# Swapping side chains on a minibinder for kinase-associated protein B

The surface that this binder covered on kinase-associated protein B, from Bacillales, was a patchwork of strands and loops. Methionines, prolines, a leucine and an isoleucine offered nonpolar places to rest against. Among them lay glutamines and histidines able to form hydrogen bonds, and several positively charged lysines.

The target sequence: MAELQVGEVVTGIYKTGKYIGEITEIRPQHYLVRVLAVIKHPMQGDLHSPKDADVLIFHERRALSFREQANIPKQMVKPFENEVPEYMESLKEAVAKMKTELAETASEWAEMSIKAMESLEKDYKF

The starting design, a helical minibinder of 66 residues: GREETEEMIEEMIEAIGGDELSEEEKAELRRRKDELFNNFAKNEDEYEDVPYFIYERMMEMLAAKR

Folding the sequences together gives this model.
Amino acid sequence: MAELQVGEVVTGIYKTGKYIGEITEIRPQHYLVRVLAVIKHPMQGDLHSPKDADVLIFHERRALSFREQANIPKQMVKPFENEVPEYMESLKEAVAKMKTELAETASEWAEMSIKAMESLEKDYKF
Amino acid sequence: GREETEEMIEEMIEAIGGDELSEEEKAELRRRKDELFNNFAKNEDEYEDVPYFIYERMMEMLAAKR
């Protein structure tokens, strides 16, 4: 299991989102990763009851912002060797992809998630 | 795929849980993993969510040992 280095461009999984970023610090079990782009937008709702609409609070969950740093377990970080897309373009694409996938899911959870995504789109100021 | 993701989860459990988690606690994490793959994750994108759910549960277990 090879250790990655500071400055390396990587993918990382963080709270059901997936990002492209740069390692800024190596910790014993984690990398600190500075976000450059979004590959997959986080799931909406309650992560302790995933894909469940019958929850006390249905959370709207934002993607990490450009250059926001996240502490990611080393096992959920991998080298990224392709061109890094522009952050806002990547975010728009990730939101669109998630909305398409939710629209193909016939469930109350998916319907609530689409509403959350539409609300988040206003915050992202596409 | 699923097998690669399960290998990642096992590596994470041993690296982060190590000697602090009992074999019983590790078995619970593995049961939760199977539950998530059976009931939650239906495709490759969703398989990538399972490691995070196991990581969160593991952090809860470790925090409880404070």

All structures and binding outcomes here were computed by a model, and none was measured in the lab.

At the start, the binder's first helix met target Q29, Q75 and M76, while its second met target M43, P50 and K51. The third ran past target K15, T16, L47, P73 and M76 and paired its acidic side chains with target lysines. Each design below was made from the best one so far, called the reference, and compared with it. The starting design was the first reference.

1. The first design combined F40->S in helix 2 with Y52->E in helix 3. F40 had rested on target M43, P50 and K51, and Y52 on target K15 and L47. Predicted binding was weaker. S40 made no lasting contact, although E52 reached target I13 and M76 and hydrogen-bonded to the backbone of K15 and T16. Those bonds may not have repaid the loss of two aromatic rings.

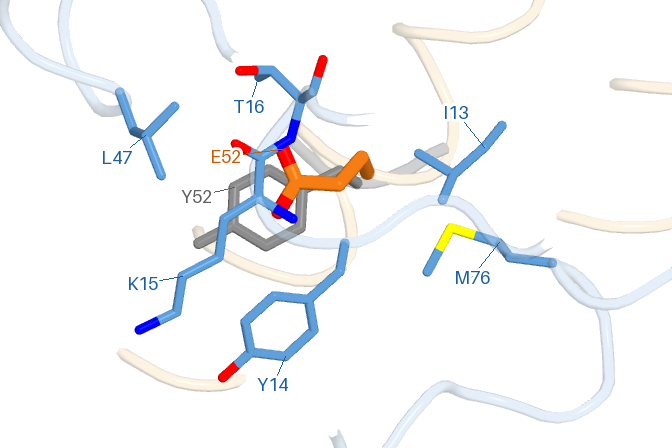
Y52->E near target I13, K15, T16, L47 and M76, with the old side chain in gray, the new one in orange and target residues in blue. Here and below, any dashes link polar atoms that lie close in one sampled model; the text goes by what most predictions agree on, which may be fewer bonds.

2. In helix 1, M8->D replaced a methionine lying against target Q75 and M76, and A15->S replaced an alanine that only grazed target Q29 and Q75. The design was much less likely to bind, by the model, which could not place it reliably. A short, charged side chain may have been a poor substitute for methionine, but the serine could also have contributed.

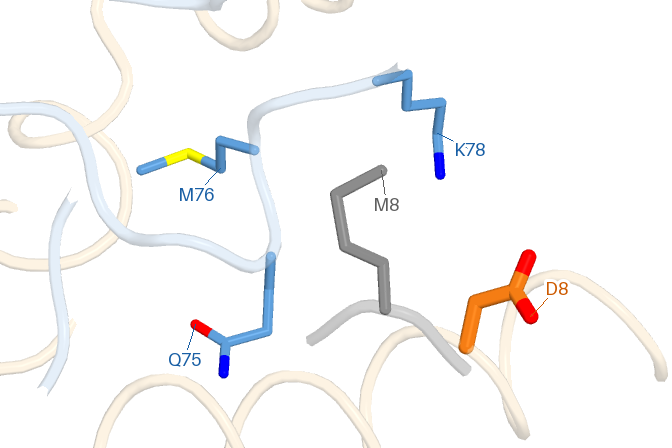
M8->D, overlaid on the reference pose, beside target Q75, M76 and K78.

3. I16->F and Y52->W enlarged two side chains, the first touching target Q29 from helix 1 and the second touching target K15 and L47. Predicted affinity fell sharply. No dependable bound arrangement emerged, so there were no contacts to show which ring was responsible.

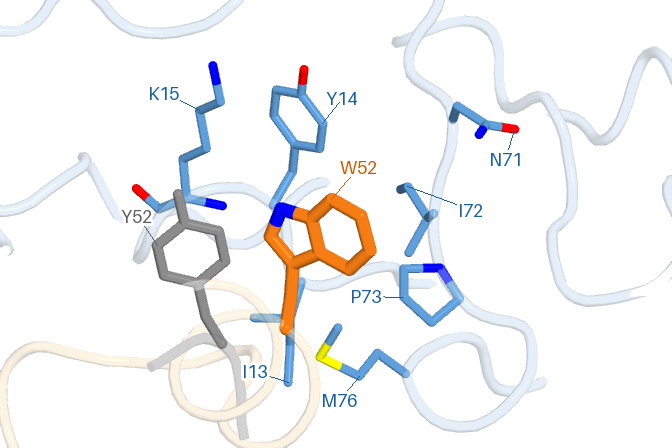
Y52->W, overlaid on the reference pose, among target I13, Y14, K15, P73 and M76.

4. I16->Y changed the residue next to target Q29, while E46->D shortened a helix 3 side chain that formed a salt bridge with target K51. Predicted binding was about the same, and the starting design remained the reference. Y16 lay against target H30 and hydrogen-bonded to Q75 and the backbone of Q29, and D46 kept the salt bridge. Losses elsewhere, including binder M8's contact with target M76, may have offset the additions.

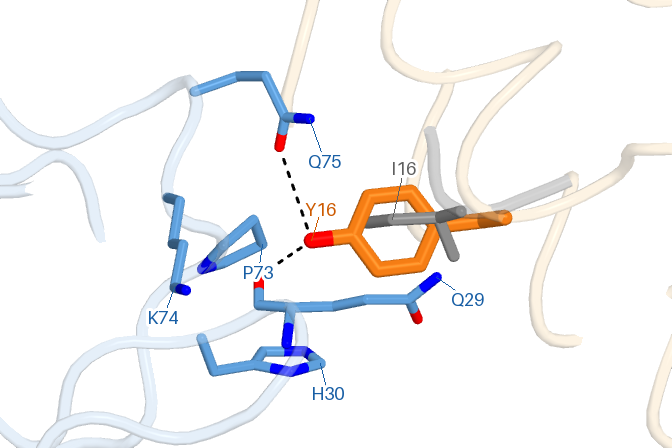
I16->Y with target Q29, H30, P73 and Q75.

5. Two swaps in helix 3 came next, F53->I and E56->F. F53 had covered target T16, L47 and P50, whereas E56 hardly reached target H48. The result was a predicted gain, and this design became the reference. I53 touched only target P50, but F56 took up L47 and H48, and binder R32 gained a hydrogen bond to the backbone of target H48. Together the new residues may have fitted this loop better, though neither was tested alone.

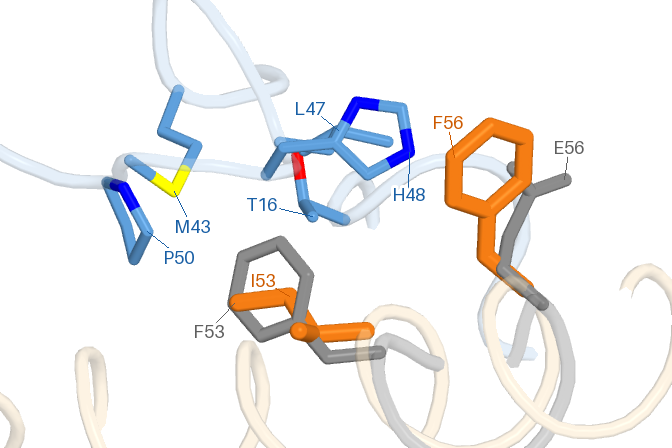
F53->I and E56->F with target T16, L47, H48 and P50.

6. L36->A trimmed a helix 2 residue that brushed target P50, and Y52->Q removed a ring that now lay along target Y14, K15, T16 and L47. The pair was expected to hurt badly. A36 had no stable partner, and Q52 touched target Y14, K15 and M76 but no longer T16 or L47. Both swaps gave up nonpolar surface, a plausible source of the cost.

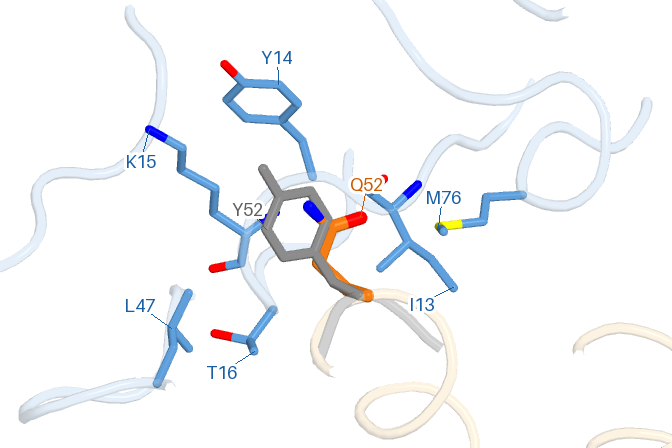
Y52->Q among target Y14, K15, T16, L47 and M76.

7. D49->N neutralized a helix 3 aspartate that touched target T16 and M43 and formed a salt bridge with K40. With it, Y52->R replaced the tyrosine beside target Y14, K15, T16 and L47. Predicted binding was far weaker, and the binder's position became uncertain. Both swaps made the helix more positive, which probably suited the nearby target lysines poorly.

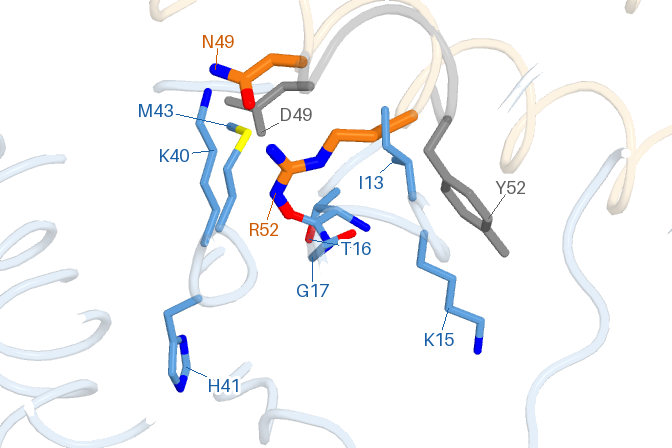
Y52->R and D49->N near target K15, T16, K40 and M43.

8. A single swap, M12->S, shortened a helix 1 side chain that leaned on target Q75. The predicted loss was large, and the model found no convincing way to seat the binder. With nothing else changed, the loss belonged to position 12. Serine was presumably too small and polar to replace methionine's packing, whether against the target or within the binder.

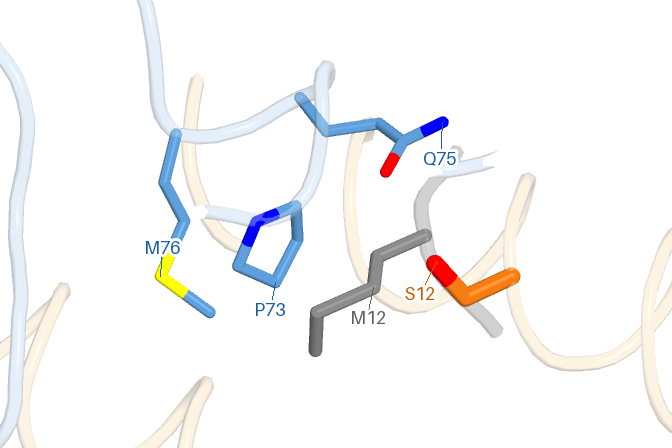
M12->S, overlaid on the reference pose, beside target P73, Q75 and M76.

9. I16->F and Y52->W were tried again, now alongside binder I53 and F56. Here I16 had touched target Q29 and P73, and Y52 had touched target Y14, K15, T16 and L47. Once more the design was far less likely to bind, by the model, and had no trustworthy placement. The altered helix 3 had not rescued the pair, and the part played by each swap remained unclear.

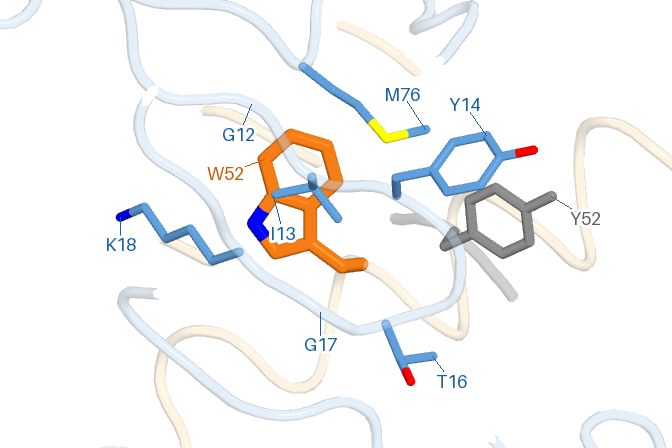
Y52->W, overlaid on the reference pose, near target I13, Y14, T16, K18 and M76.

10. M8->L and F40->L put leucine in two places. M8 had contacted target I13, Q75 and M76, while F40 had covered target M43, P50 and K51 and made a backbone hydrogen bond with K51. Predicted affinity fell steeply. L8 kept only target Q75, and L40 lost both target M43 and the hydrogen bond. Being nonpolar was apparently not enough, and reach or shape seemed to matter in at least one of these places.

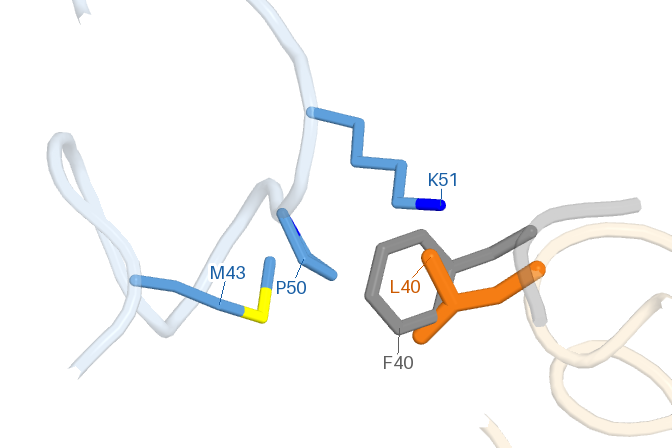
F40->L against target M43, P50 and K51.

11. Y52->W was next paired with F56->E, which restored the original glutamate. Y52 had lain along target Y14, K15, T16 and L47, and F56 against target L47 and H48. Predicted binding was stronger, making this the new reference. W52 spanned target I13, Y14, K15, T16, P73 and M76, while E56 only skimmed K15 and L47. The broad tryptophan ring, linking two stretches of the target, was the likelier source of the gain, though the restored negative charge may have helped. In hindsight, this cast suspicion on I16->F, or its combination with tryptophan, in designs 3 and 9.

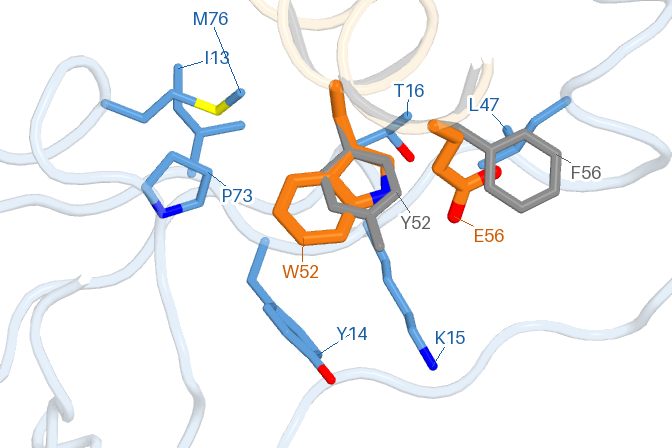
Y52->W and F56->E with target I13, Y14, K15, T16, L47, P73 and M76.

12. A15->H enlarged the alanine just within reach of target Q29 and Q75. In helix 3, D45->Y replaced an aspartate that touched target K40 and formed a salt bridge with K97, but also sat near the like-charged target E101. A large predicted loss followed, with no reliable picture of the complex. Crowding by either larger side chain was possible, but no contacts were available to confirm it.

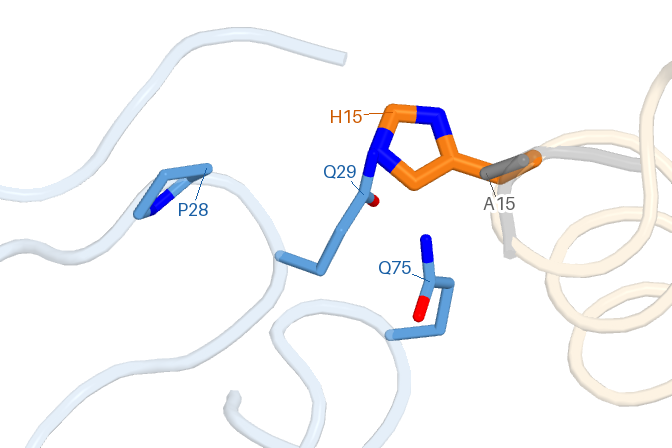
A15->H, overlaid on the reference pose, near target P28, Q29 and Q75.

13. M8->R and M12->Y replaced two helix 1 methionines that both rested on target Q75 and M76. The swaps were expected to hurt greatly, and the model could not settle on a position for the binder. A charge and a rigid ring may have been hard to fit where flexible, nonpolar chains had been.

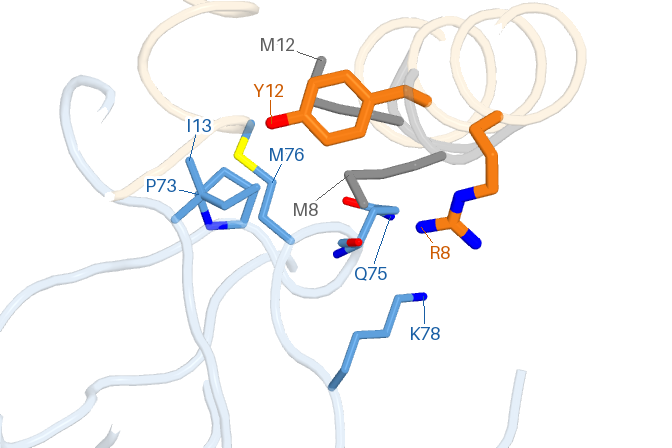
M8->R and M12->Y, overlaid on the reference pose, by target I13, P73, Q75, M76 and K78.

14. P51->M, made alone, changed a helix 3 proline that touched target M76. Predicted affinity rose, and the swap was carried into the reference. M51 reached target Q75 as well as M76, and binder E48 picked up target I13, although a few contacts disappeared, including binder D45's salt bridge with target K97. The longer side chain probably filled the space better. Removing proline, which cannot donate a backbone hydrogen bond, may also have steadied the helix.

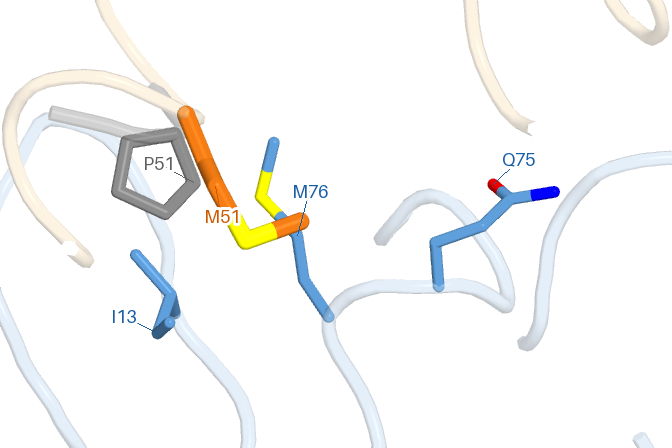
P51->M beside target I13, Q75 and M76.

15. Back in helix 1, M12->L came with I16->Y. M12 had been nestled against target P73, Q75 and M76, and I16 against target Q29. This design was less likely to bind, by the model. Y16 again hydrogen-bonded to target Q75 and the backbone of Q29, but L12 lost target P73, and binder M51 lost target Q75. Since Y16 had been tolerated in design 4, the branched leucine was the more likely cause, though the surrounding residues differed.

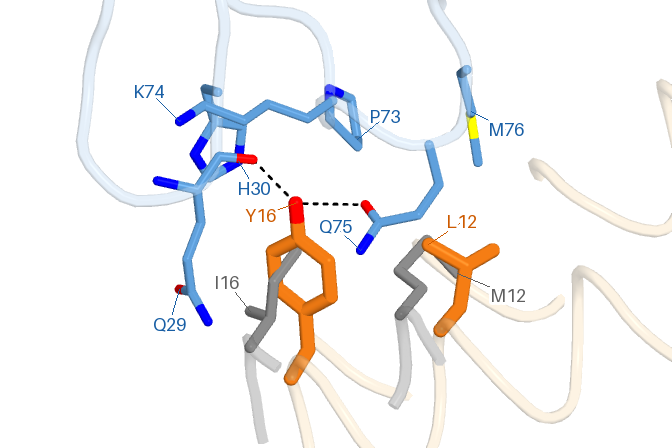
I16->Y and M12->L with target Q29, H30, P73, Q75 and M76.

16. R32->N and E46->Y each replaced a charged residue. R32, in helix 2, had hydrogen-bonded to the backbone of target H48, and E46 had formed a salt bridge with target K51. Predicted binding weakened. N32 held no consistent contact, Y46 merely lay against target K51, and binder F40 lost its backbone hydrogen bond with that lysine. Asparagine was probably too short to reach the loop, and tyrosine had no charge to offer it.

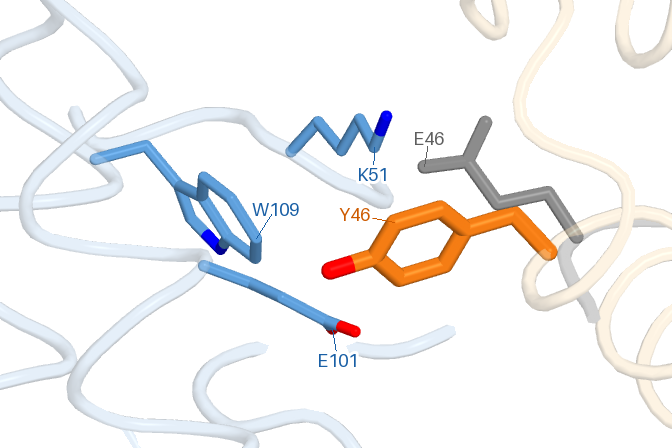
E46->Y near target K51, E101 and W109.

17. I16->N put a polar side chain of similar size in place of the isoleucine touching target Q29. The outcome was a predicted loss. N16 still touched target Q29, and binder D45 even regained its salt bridge with target K97, so the contacts did not explain the result. Asparagine's low preference for helices was one possible factor.

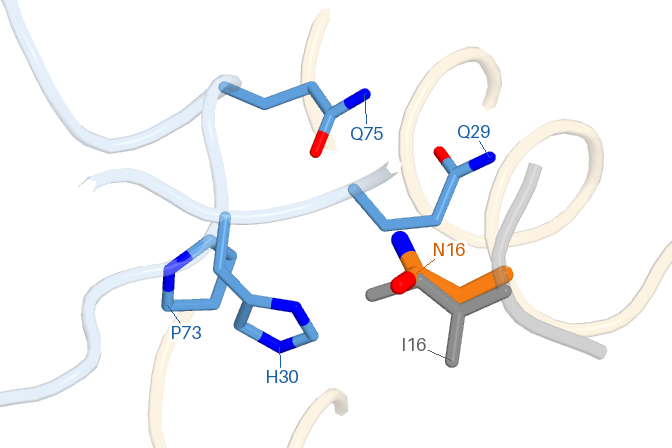
I16->N with target Q29, H30, P73 and Q75.

18. M8->A cut back a side chain that now touched target M1 and Q75, and M51->L changed the one against target Q75 and M76. Predicted affinity was essentially unchanged, so the reference stayed. A8 scarcely reached target Q75, and L51 kept only M76. Neither methionine seemed indispensable in this setting, although opposing effects could have cancelled.

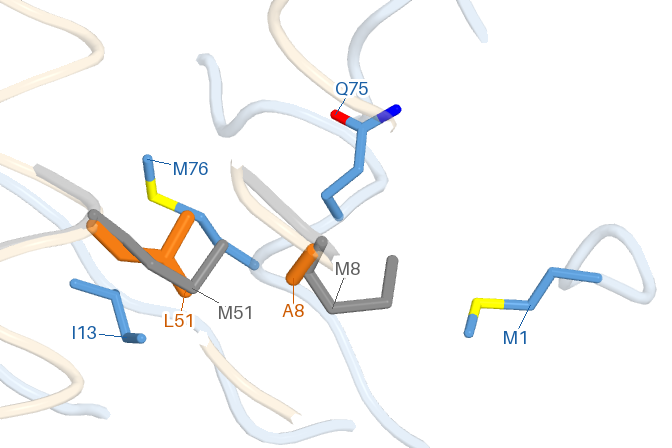
M51->L and M8->A near target M1, I13, Q75 and M76.

The best design overall was design 14, with far stronger predicted binding than the start. It carried three neighboring swaps in helix 3: P51->M, Y52->W and F53->I.

Its sequence: GREETEEMIEEMIEAIGGDELSEEEKAELRRRKDELFNNFAKNEDEYEDVMWIIYERMMEMLAAKR

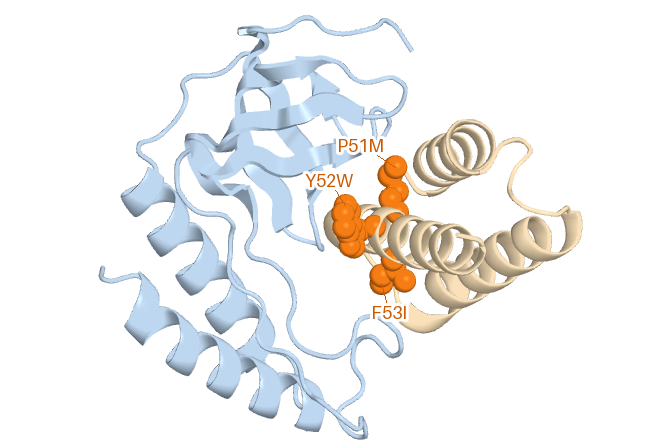
The whole final complex, with the target in pale blue, the binder in pale orange and the side chains that differ from the start as orange spheres.

For this target, the predictions favored a nonpolar center on helix 3. Binder W52 stretched from target I13 through T16 across to M76, with methionine at 51 beside target Q75 and M76, and isoleucine at 53 on target P50. Leucine also seemed acceptable at 51. Binder Y55, never varied, lay on target P73 and M76 and hydrogen-bonded to H30.

On either side, the predictions favored a flexible methionine at binder position 12, isoleucine over asparagine at 16, and phenylalanine at 40 against target M43, P50 and K51. Around these, the best design kept acidic E46, E48 and D49 paired with target K51, K18 and K40, respectively, and the long R32 reaching the backbone of target H48. Binder position 8 could be small, at least alongside L51.

The clearest things to avoid, by the model, were serine at binder position 12 and asparagine at 16, each tested alone. Paired swaps argued less directly against glutamate, glutamine or arginine at 52, smaller residues at 40, a charge at 8, phenylalanine at 16, and removing the negative charge at 46 or 49. Extra hydrogen bonds did not by themselves bring a predicted gain. The predictions favored well-fitted nonpolar side chains in the middle of the interface, with the surrounding salt bridges to target K18, K40 and K51 left intact.